Side-chain replacements in a minibinder against bacterial FabZ

The target is FabZ, the 3-hydroxyacyl-[acyl-carrier-protein] dehydratase of bacterial fatty acid synthesis. The site combines an exposed strand edge, helical surfaces and the N-terminus.

Target sequence: MRFWLLDGITSYAPGKFLEGYKQLTLGEEYLAEHFPTFPVMPGVLMLEALVQAGAWLIRLSEDFTHSVVVLRQAKGIKYGNFVQPGERLCVRVDLASAQWPNVMDLVWLKAQGTVNGTQTVSARIGLARYNLADLSSDQAELDAELKKVYRRVLSQLLRRPAAESGKTLGNLRQ

Starting binder, 65 residues: MDLLFDFALDGDVIRKEFGLTEDEMKKAYKLFSDLFDDAIEKNPNSKFYEIDEIDIEELVKKARQ

The two are predicted to dock like this:
């Protein structure tokens, strides 16, 4: 299943943290399967939202050096207090290590999601990043096209209005 | 080409990286999804459901069995 869960990025600091959100609507395809009489966002998709927020932190922090960012490990996963249509899942990821890790290491993040300030999901997630050309040298052009796509998506996530709250700091001068 | 890479066990990235068949990829995704359903079934009236650990490489290994 290929989809962008995040609807916007509200705050970030490269190398440190990212905040974003998912606005849940009745049009979500997965609600038909996840409790027709009690439509809620599934726990697997709550975790997916955290992973996508982590991937955006990595892309911003490394200036899209890698076309692939994927989950490898997740630990201490808790989920509940289900997210219903009309609610907004707010997500935050923070670097869990003292320093930004080497490319051969997972990026470990502390991740959480809230609705109206109440936690609905949390986990520690370990993300890998690489280029397709690392696996097969003839994939470099595909890597470049993916990075272009991700840059366009990022510009859209940064342009979405956040209910008239201004964007909080992503201080790019540092 | 649609090159969106999901962070779950869906899509071409995991399949290409681990050399999985389509059936093995479907099994891997089901194993991943079942972890969440199993947590609910174990404690259905809980306020929070818990999974201690997910390891993508281990799920892939199980999918090949």

All structures and binding effects are computed estimates that have not been tested experimentally. Each mutant is built from the running best, initially the starting binder, and compared with it. Replacements are always in the binder, and the residues they contact belong to the target.

The first mutant carries Phe5→Tyr, Phe36→Leu and Asp55→Ala. Phe5 has no stable contact, Asp55 grazes target Arg72 and Gln73, and Phe36 lies against Gly43, Val44, Leu47 and Tyr79. Once these are introduced, the binder is predicted to bind much more weakly. Tyr5 reaches target Phe3 and Leu45, while Leu36 keeps its neighbors but loses a backbone hydrogen bond to Tyr79. Leucine may fill this patch less well, although the contacts hardly explain so large a drop.

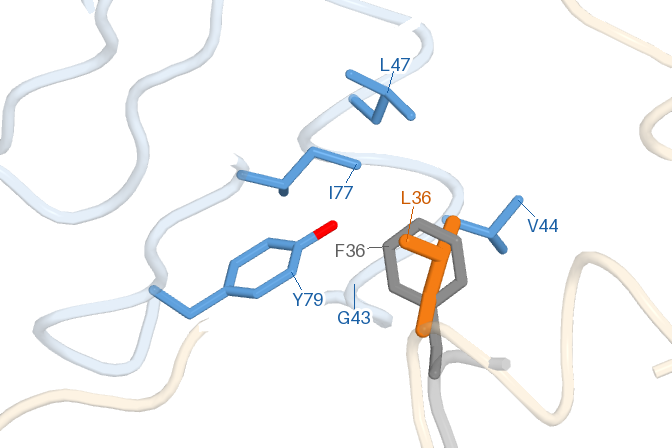
Phe36→Leu near target Gly43, Val44, Leu47 and Tyr79, with the old side chain gray, the new one orange and target residues blue. Throughout, dashed lines are the polar contacts of just the one model drawn; some don't hold up in repeat predictions, and the text doesn't count them.

The next mutant combines Asp6→Asn, Phe7→Ala and Phe48→Lys. Asp6 sits near the like charge of target Glu48, Phe7 rests on Gln52, and Phe48 covers Lys78 through Gly80, Gln119 and Thr120. Per the model, the combination probably impairs recognition. All three new side chains only brush the target, so lost aromatic packing may outweigh the relief from charge repulsion.

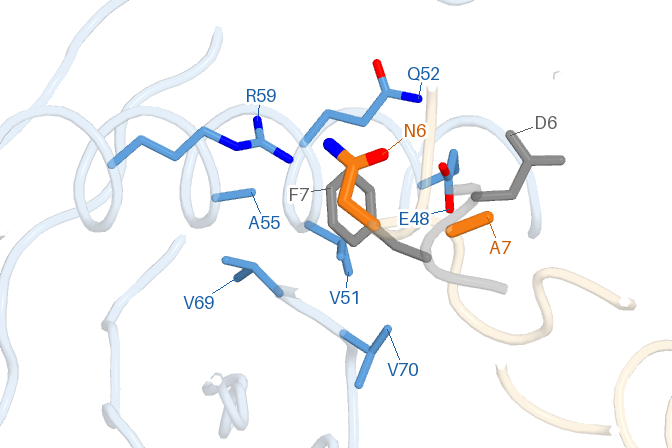
Phe7→Ala and Asp6→Asn near target Glu48, Gln52 and Val70.

Tyr49→Phe, Ile54→Thr and Ile56→Leu alter residues that pair through their backbones with target Tyr79, Ala74 and Arg72, respectively. Their side chains meet Tyr79 and Phe82, Ile77, and Leu71 and Arg72. Swap these in and the binder ends up far weaker in the prediction. No reliable bound arrangement emerges. Threonine is smaller and more polar than isoleucine and may cover target Ile77 poorly, but its effect is not isolated.

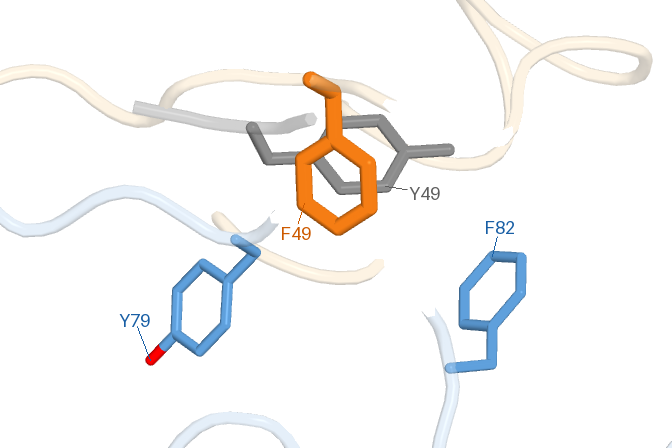
Tyr49→Phe beside target Tyr79 and Phe82.

Phe7→Ile, Glu50→Phe and Ile54→Gln change residues resting on target Gln52, Lys78 and Ile77, respectively. With these introduced, the binder is expected to be much weaker. Again the model cannot place it with confidence. Both unplaced mutants put a polar group at binder position 54, suggesting that the strand pairing needs hydrophobic support there.

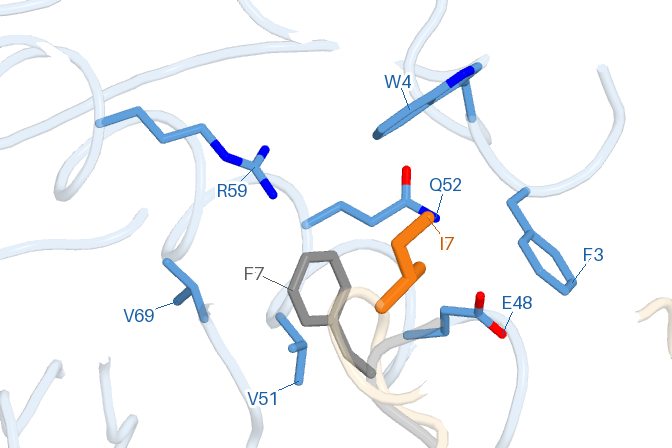
Phe7→Ile near target Phe3, Glu48 and Gln52.

Val13→Phe, in the second helix, accompanies Phe36→Leu and Glu50→Trp. Val13 touches only target Val68, Phe36 covers the patch between Val44 and Tyr79, and Glu50 lies on Lys78. The model indicates that this set probably impairs recognition. Phe13 extends to target Val70, Leu132 and Leu146, and Trp50 stays on Lys78, but Leu36 retains only Tyr79. The loss at position 36 may mask a gain at 13.

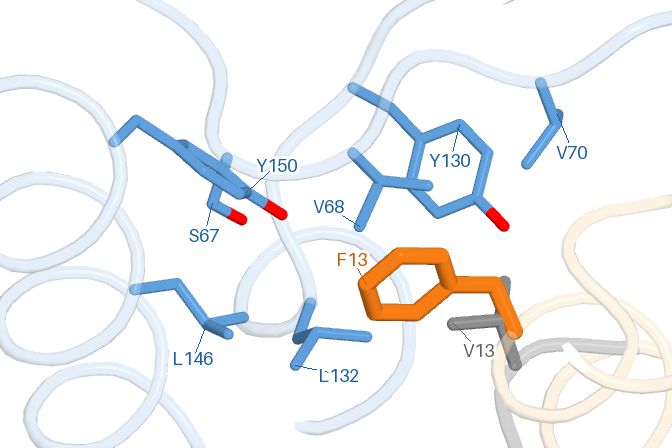
Val13→Phe among target Val68, Val70, Leu132 and Leu146.

Another mutant joins Val13→Phe to Asp10→Asn and Glu53→Val. Besides the Val13 contact with target Val68, Asp10 touches Met1 and Glu53 touches Lys75. Swap in these three and the result is a stronger predicted binder. It shifts on the target, with Phe13 reaching the same hydrophobic cluster, Asn10 hydrogen-bonding to Arg2 and resting on Val70, and Val53 making little contact. A better-filled cluster and the new polar bond plausibly both contribute. This mutant becomes the running best, with all three replacements carried forward.

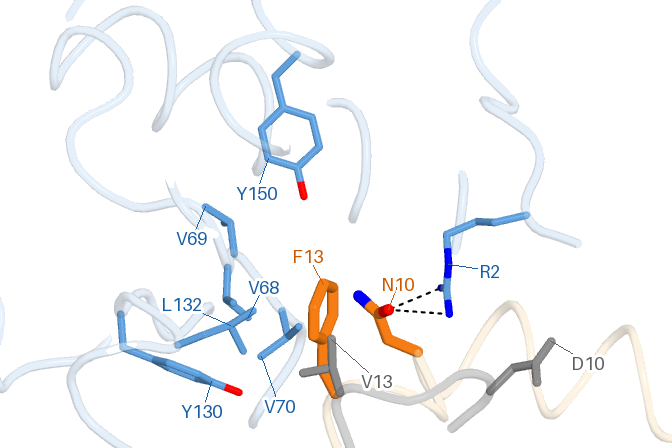
Val13→Phe and Asp10→Asn near target Arg2, Val68, Val70 and Leu132.

Ala8→Ile, Phe32→Tyr and Ser33→Leu come next. Ala8 grazes target Val44 and Glu48, Phe32 lies on Val44, and Ser33 has no stable partner. Once they are introduced, the binder becomes a tighter one in the model. Ile8 rests against target Glu48, and Leu33 joins Tyr32 on Val44. Nearby, binder Leu9 gains a backbone hydrogen bond to Glu48 and contact with Leu71, while Asn10 bonds to the Val69 backbone. The larger nonpolar side chains probably fill gaps and settle this loop. All three are kept in the new running best.

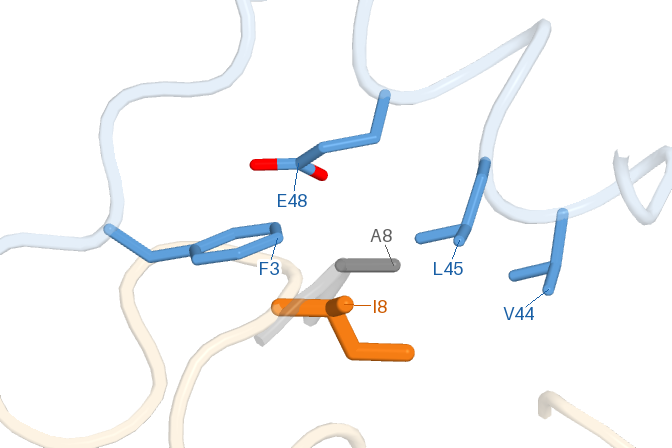
Ala8→Ile near target Phe3, Val44, Leu45 and Glu48.

The following mutant carries Glu17→Asp, Glu50→Asp and Asp52→Gln. Glu17 forms a salt bridge with target Arg72, hydrogen-bonds to Tyr130 and touches Leu135. Glu50 lies on Lys78, and Asp52 pairs with the Gly76 backbone. Per the model, these replacements probably weaken recognition. Positions 50 and 52 keep their contacts. Asp17 holds the salt bridge but loses the Tyr130 bond and Leu135, probably because it is one carbon shorter. Binder Glu57 also loses its salt bridge to Arg72.

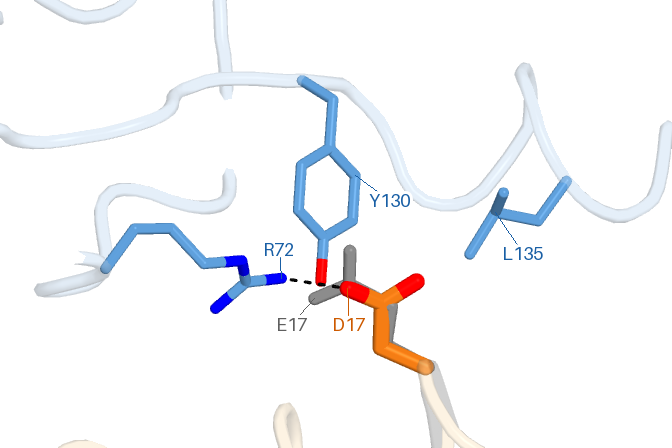
Glu17→Asp beside target Arg72, Tyr130 and Leu135.

Glu17→Asp recurs with Phe7→Leu and Leu9→Arg. Phe7 now rests on target Phe3, and Leu9 links Glu48 and Leu71. Swap these in and the binder ends up weaker in the calculation. Asp17 shows the same losses. Leu7 adds target Tyr30, but Arg9 turns to the N-terminal residues, and the Asn10 bond to Val69 disappears. A charged side chain may be unsuited to the nonpolar contact with Leu71.

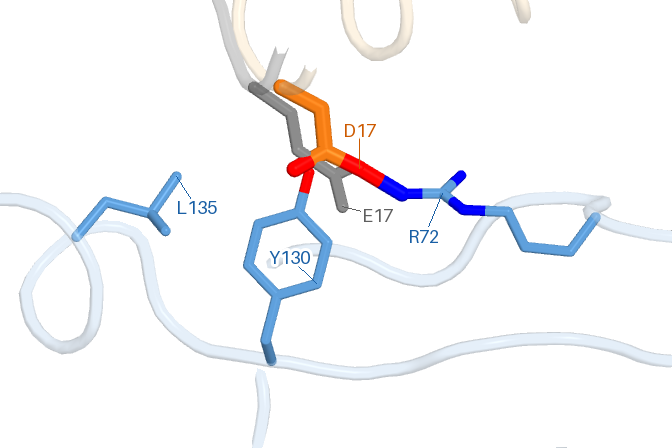
Glu17→Asp with target Arg72, Tyr130 and Leu135.

Asn10→Val, Glu17→Met and Glu50→Val make three polar positions nonpolar. Asn10 bonds to target Arg2 and Val69, Glu17 to Arg72 and Tyr130, and Glu50 touches Lys78. With these in place, the binder becomes weaker in the prediction. It shifts, Val10 loses stable contact, Met17 merely leans on Tyr130, and Val50 grazes the strand. Nonpolar side chains cannot reproduce the lost polar bonds, which is the likely cost.

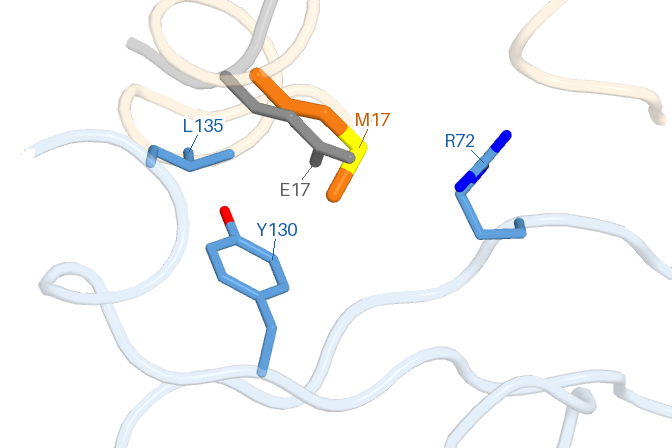
Glu17→Met near target Arg72, Tyr130 and Leu135.

Tyr49→Asn, Ile51→Gln and Ile56→Leu affect residues whose backbones and side chains both engage the target, at Tyr79, Ile77 and Arg72, respectively. Ile56 also touches Leu71. According to the model, recognition is probably severely impaired. The binder shifts, positions 49 and 51 lose their strand pairing, and Leu56 keeps Arg72 but not Leu71. Polar glutamine is probably a poor partner for target Ile77.

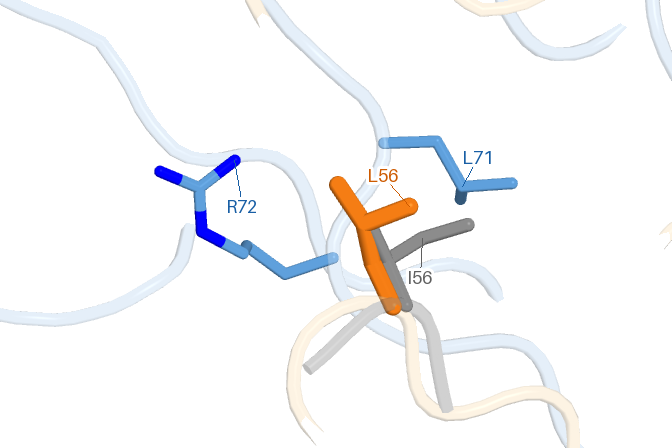
Ile56→Leu beside target Leu71 and Arg72.

Tyr49→Asn is also combined with Asp12→Asn and Asp52→Lys. Asp12 forms a salt bridge with target Arg2, while Tyr49 and Asp52 pair with Tyr79 and Gly76. Swap in this set and the binder ends up with lower predicted affinity. Both pairings survive, so asparagine at 49 need not disrupt the strand. Asn12 loses Arg2, and Lys52 adds positive charge near a strand bearing Lys75 and Lys78. Either electrostatic change could be responsible.

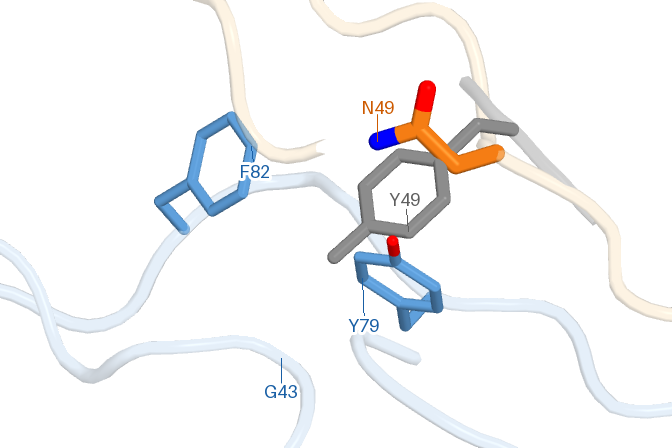
Tyr49→Asn near target Gly43, Tyr79 and Phe82.

Phe13→Pro, Phe36→His and Lys47→Pro follow. Phe13 fills the cluster around target Val68, Phe36 covers Gly43, Val44 and Tyr79, and Lys47 lies along Gly80 to Phe82. Once these are introduced, the modeled binder becomes weaker. Pro13 retains only Val68 and Pro47 only Phe82, while His36 hydrogen-bonds to Tyr79 but leaves Gly43. Proline probably underfills the cluster and may distort the second helix.

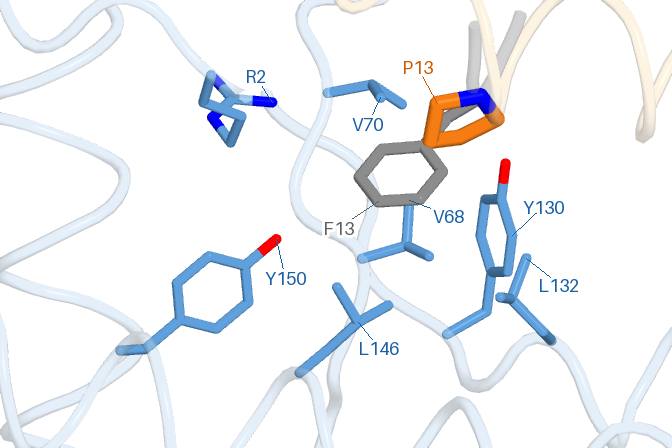
Phe13→Pro among target Val68, Val70, Leu132 and Leu146.

The next mutant carries Leu4→Ile, Phe36→Tyr and Ile51→Trp. Leu4 touches target Phe3 and Leu45, Phe36 lies between Val44 and Tyr79, and Ile51 pairs with and rests on Ile77. Per the model, these probably impair recognition greatly. Tyr36 keeps its neighbors, but Ile4 moves to target Phe35 and Trp51 loses Ile77 entirely. Together with the glutamine variant, this suggests that position 51 needs a compact shape as well as hydrophobicity.

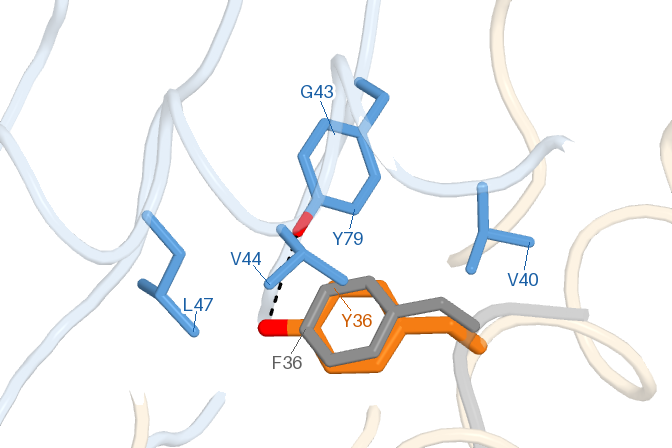
Phe36→Tyr near target Gly43, Val44 and Tyr79.

Glu17→Leu, Phe18→Ile and Phe48→Leu replace two residues contacting target Arg72 and one touching Gly80. Swap them in and the binder ends up much weaker in the model. It shifts, and Leu48 keeps Gly80, but Leu17 meets only Leu132 and Leu135 and Ile18 has no stable contact. Losing both the carboxylate and the aromatic ring beside Arg72 is a likely cause.

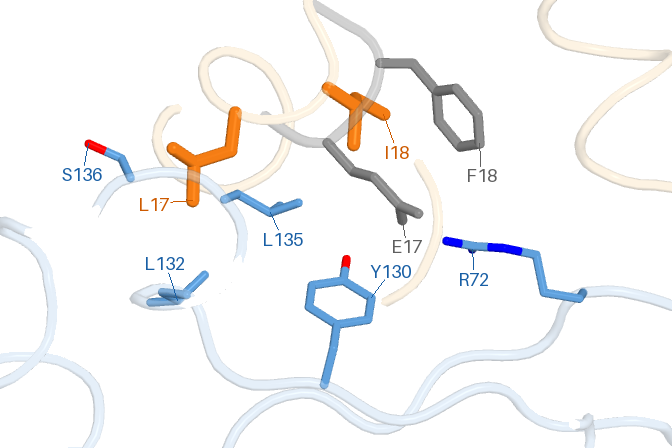
Glu17→Leu and Phe18→Ile near target Arg72, Tyr130, Leu132 and Leu135.

Met1→Thr, Tyr49→Ala and Asp52→His change residues with backbone hydrogen bonds to target Glu33, Tyr79 and Gly76, respectively. Once they are introduced, the binder is predicted to be neither tighter nor weaker, and the running best stands. Thr1 loses its contact, but Ala49 and His52 preserve the pairing. Binder Lys47 lets go of target Asn81 and Phe82, while Phe48 and Ile51 gain contact with Tyr79. Positions 49 and 52 appear to work mainly through their backbones.

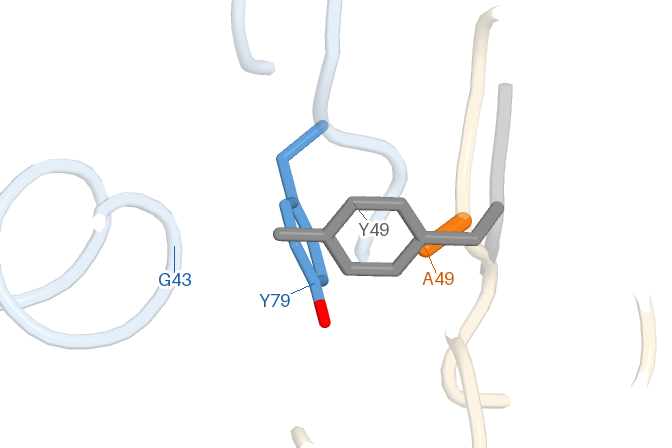
Tyr49→Ala beside target Gly43 and Tyr79.

Glu50→Leu, Asp52→Glu and Ile54→Glu lie along the same stretch, where the original residues contact target Lys78, Gly76, and Ala74 and Ile77, respectively. The model indicates that recognition is probably greatly impaired. It finds no dependable placement, as with every polar replacement of Ile54. Burying a carboxylate against target Ile77 would be costly, although the accompanying replacements may contribute.

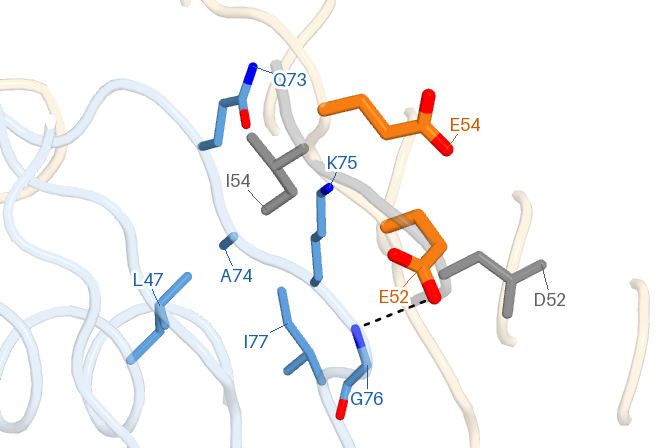
Ile54→Glu and Asp52→Glu near target Ala74, Gly76 and Ile77.

Phe18→Asp, Phe36→Gln and Ile56→Val alter residues resting on target Arg72, the Val44 patch, and Leu71 and Arg72, respectively. Swap in these three and the binder ends up with far lower predicted affinity. Asp18 bonds to Arg72 and Tyr130, and Val56 keeps its contacts. However, Gln36 only skims its patch, and the binder shifts, releasing the bonds from Leu9 and Asn10 to target Glu48 and Val69. The new salt bridge apparently cannot offset these losses.

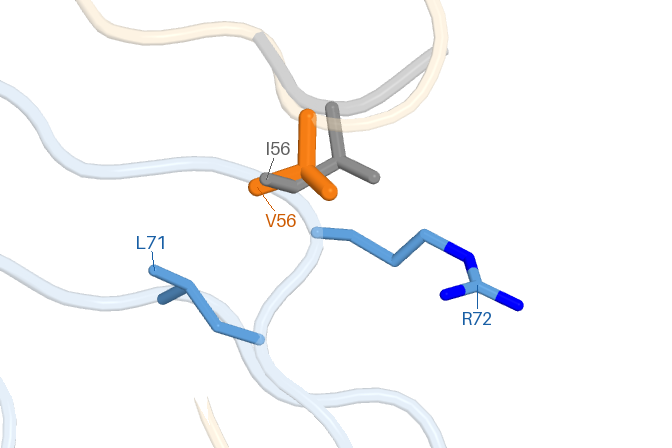
Ile56→Val beside target Leu71 and Arg72.

The best design overall carries Ala8→Ile, Asp10→Asn, Val13→Phe, Phe32→Tyr, Ser33→Leu and Glu53→Val. It is predicted to bind better than the starting binder, with a confidently modeled interface.

Final sequence: MDLLFDFILNGDFIRKEFGLTEDEMKKAYKLYLDLFDDAIEKNPNSKFYEIDVIDIEELVKKARQ

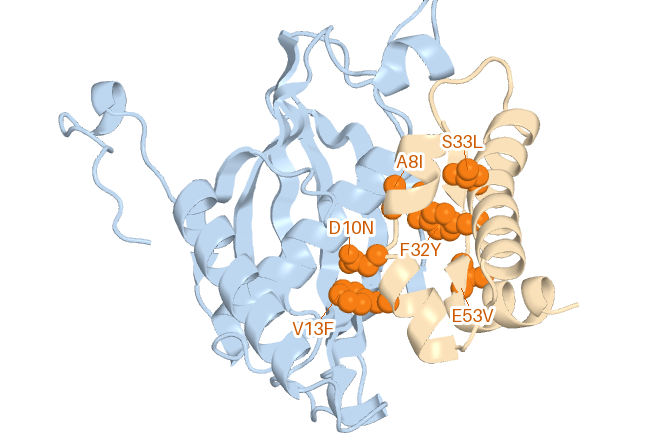
The final complex, with the target pale blue, the binder pale orange and side chains that differ from the start as orange spheres.

Because replacements come in groups, preferences at single positions remain inferences. The predictions favor a binder that pairs with the target strand from Arg72 to Tyr79, supported by isoleucines at binder positions 51 and 54 against Ile77 and at 56 against Leu71. They favor phenylalanine at 13 in the cluster of target Val68, Val70, Leu132 and Leu146, phenylalanine at 36 between Val44 and Tyr79, and nonpolar bulk at 8, 9 and 33. The preferred polar contacts are binder Glu17 with target Arg72 and Tyr130, backed by Phe18, and binder Asn10 and Asp12 with target Arg2. Positions 49 and 52 tolerate some variation while their backbones stay paired. The predictions disfavor polar side chains at 51 or 54, tryptophan at 51, a shorter or uncharged residue at 17, and giving up the phenylalanines at 13, 18 or 36.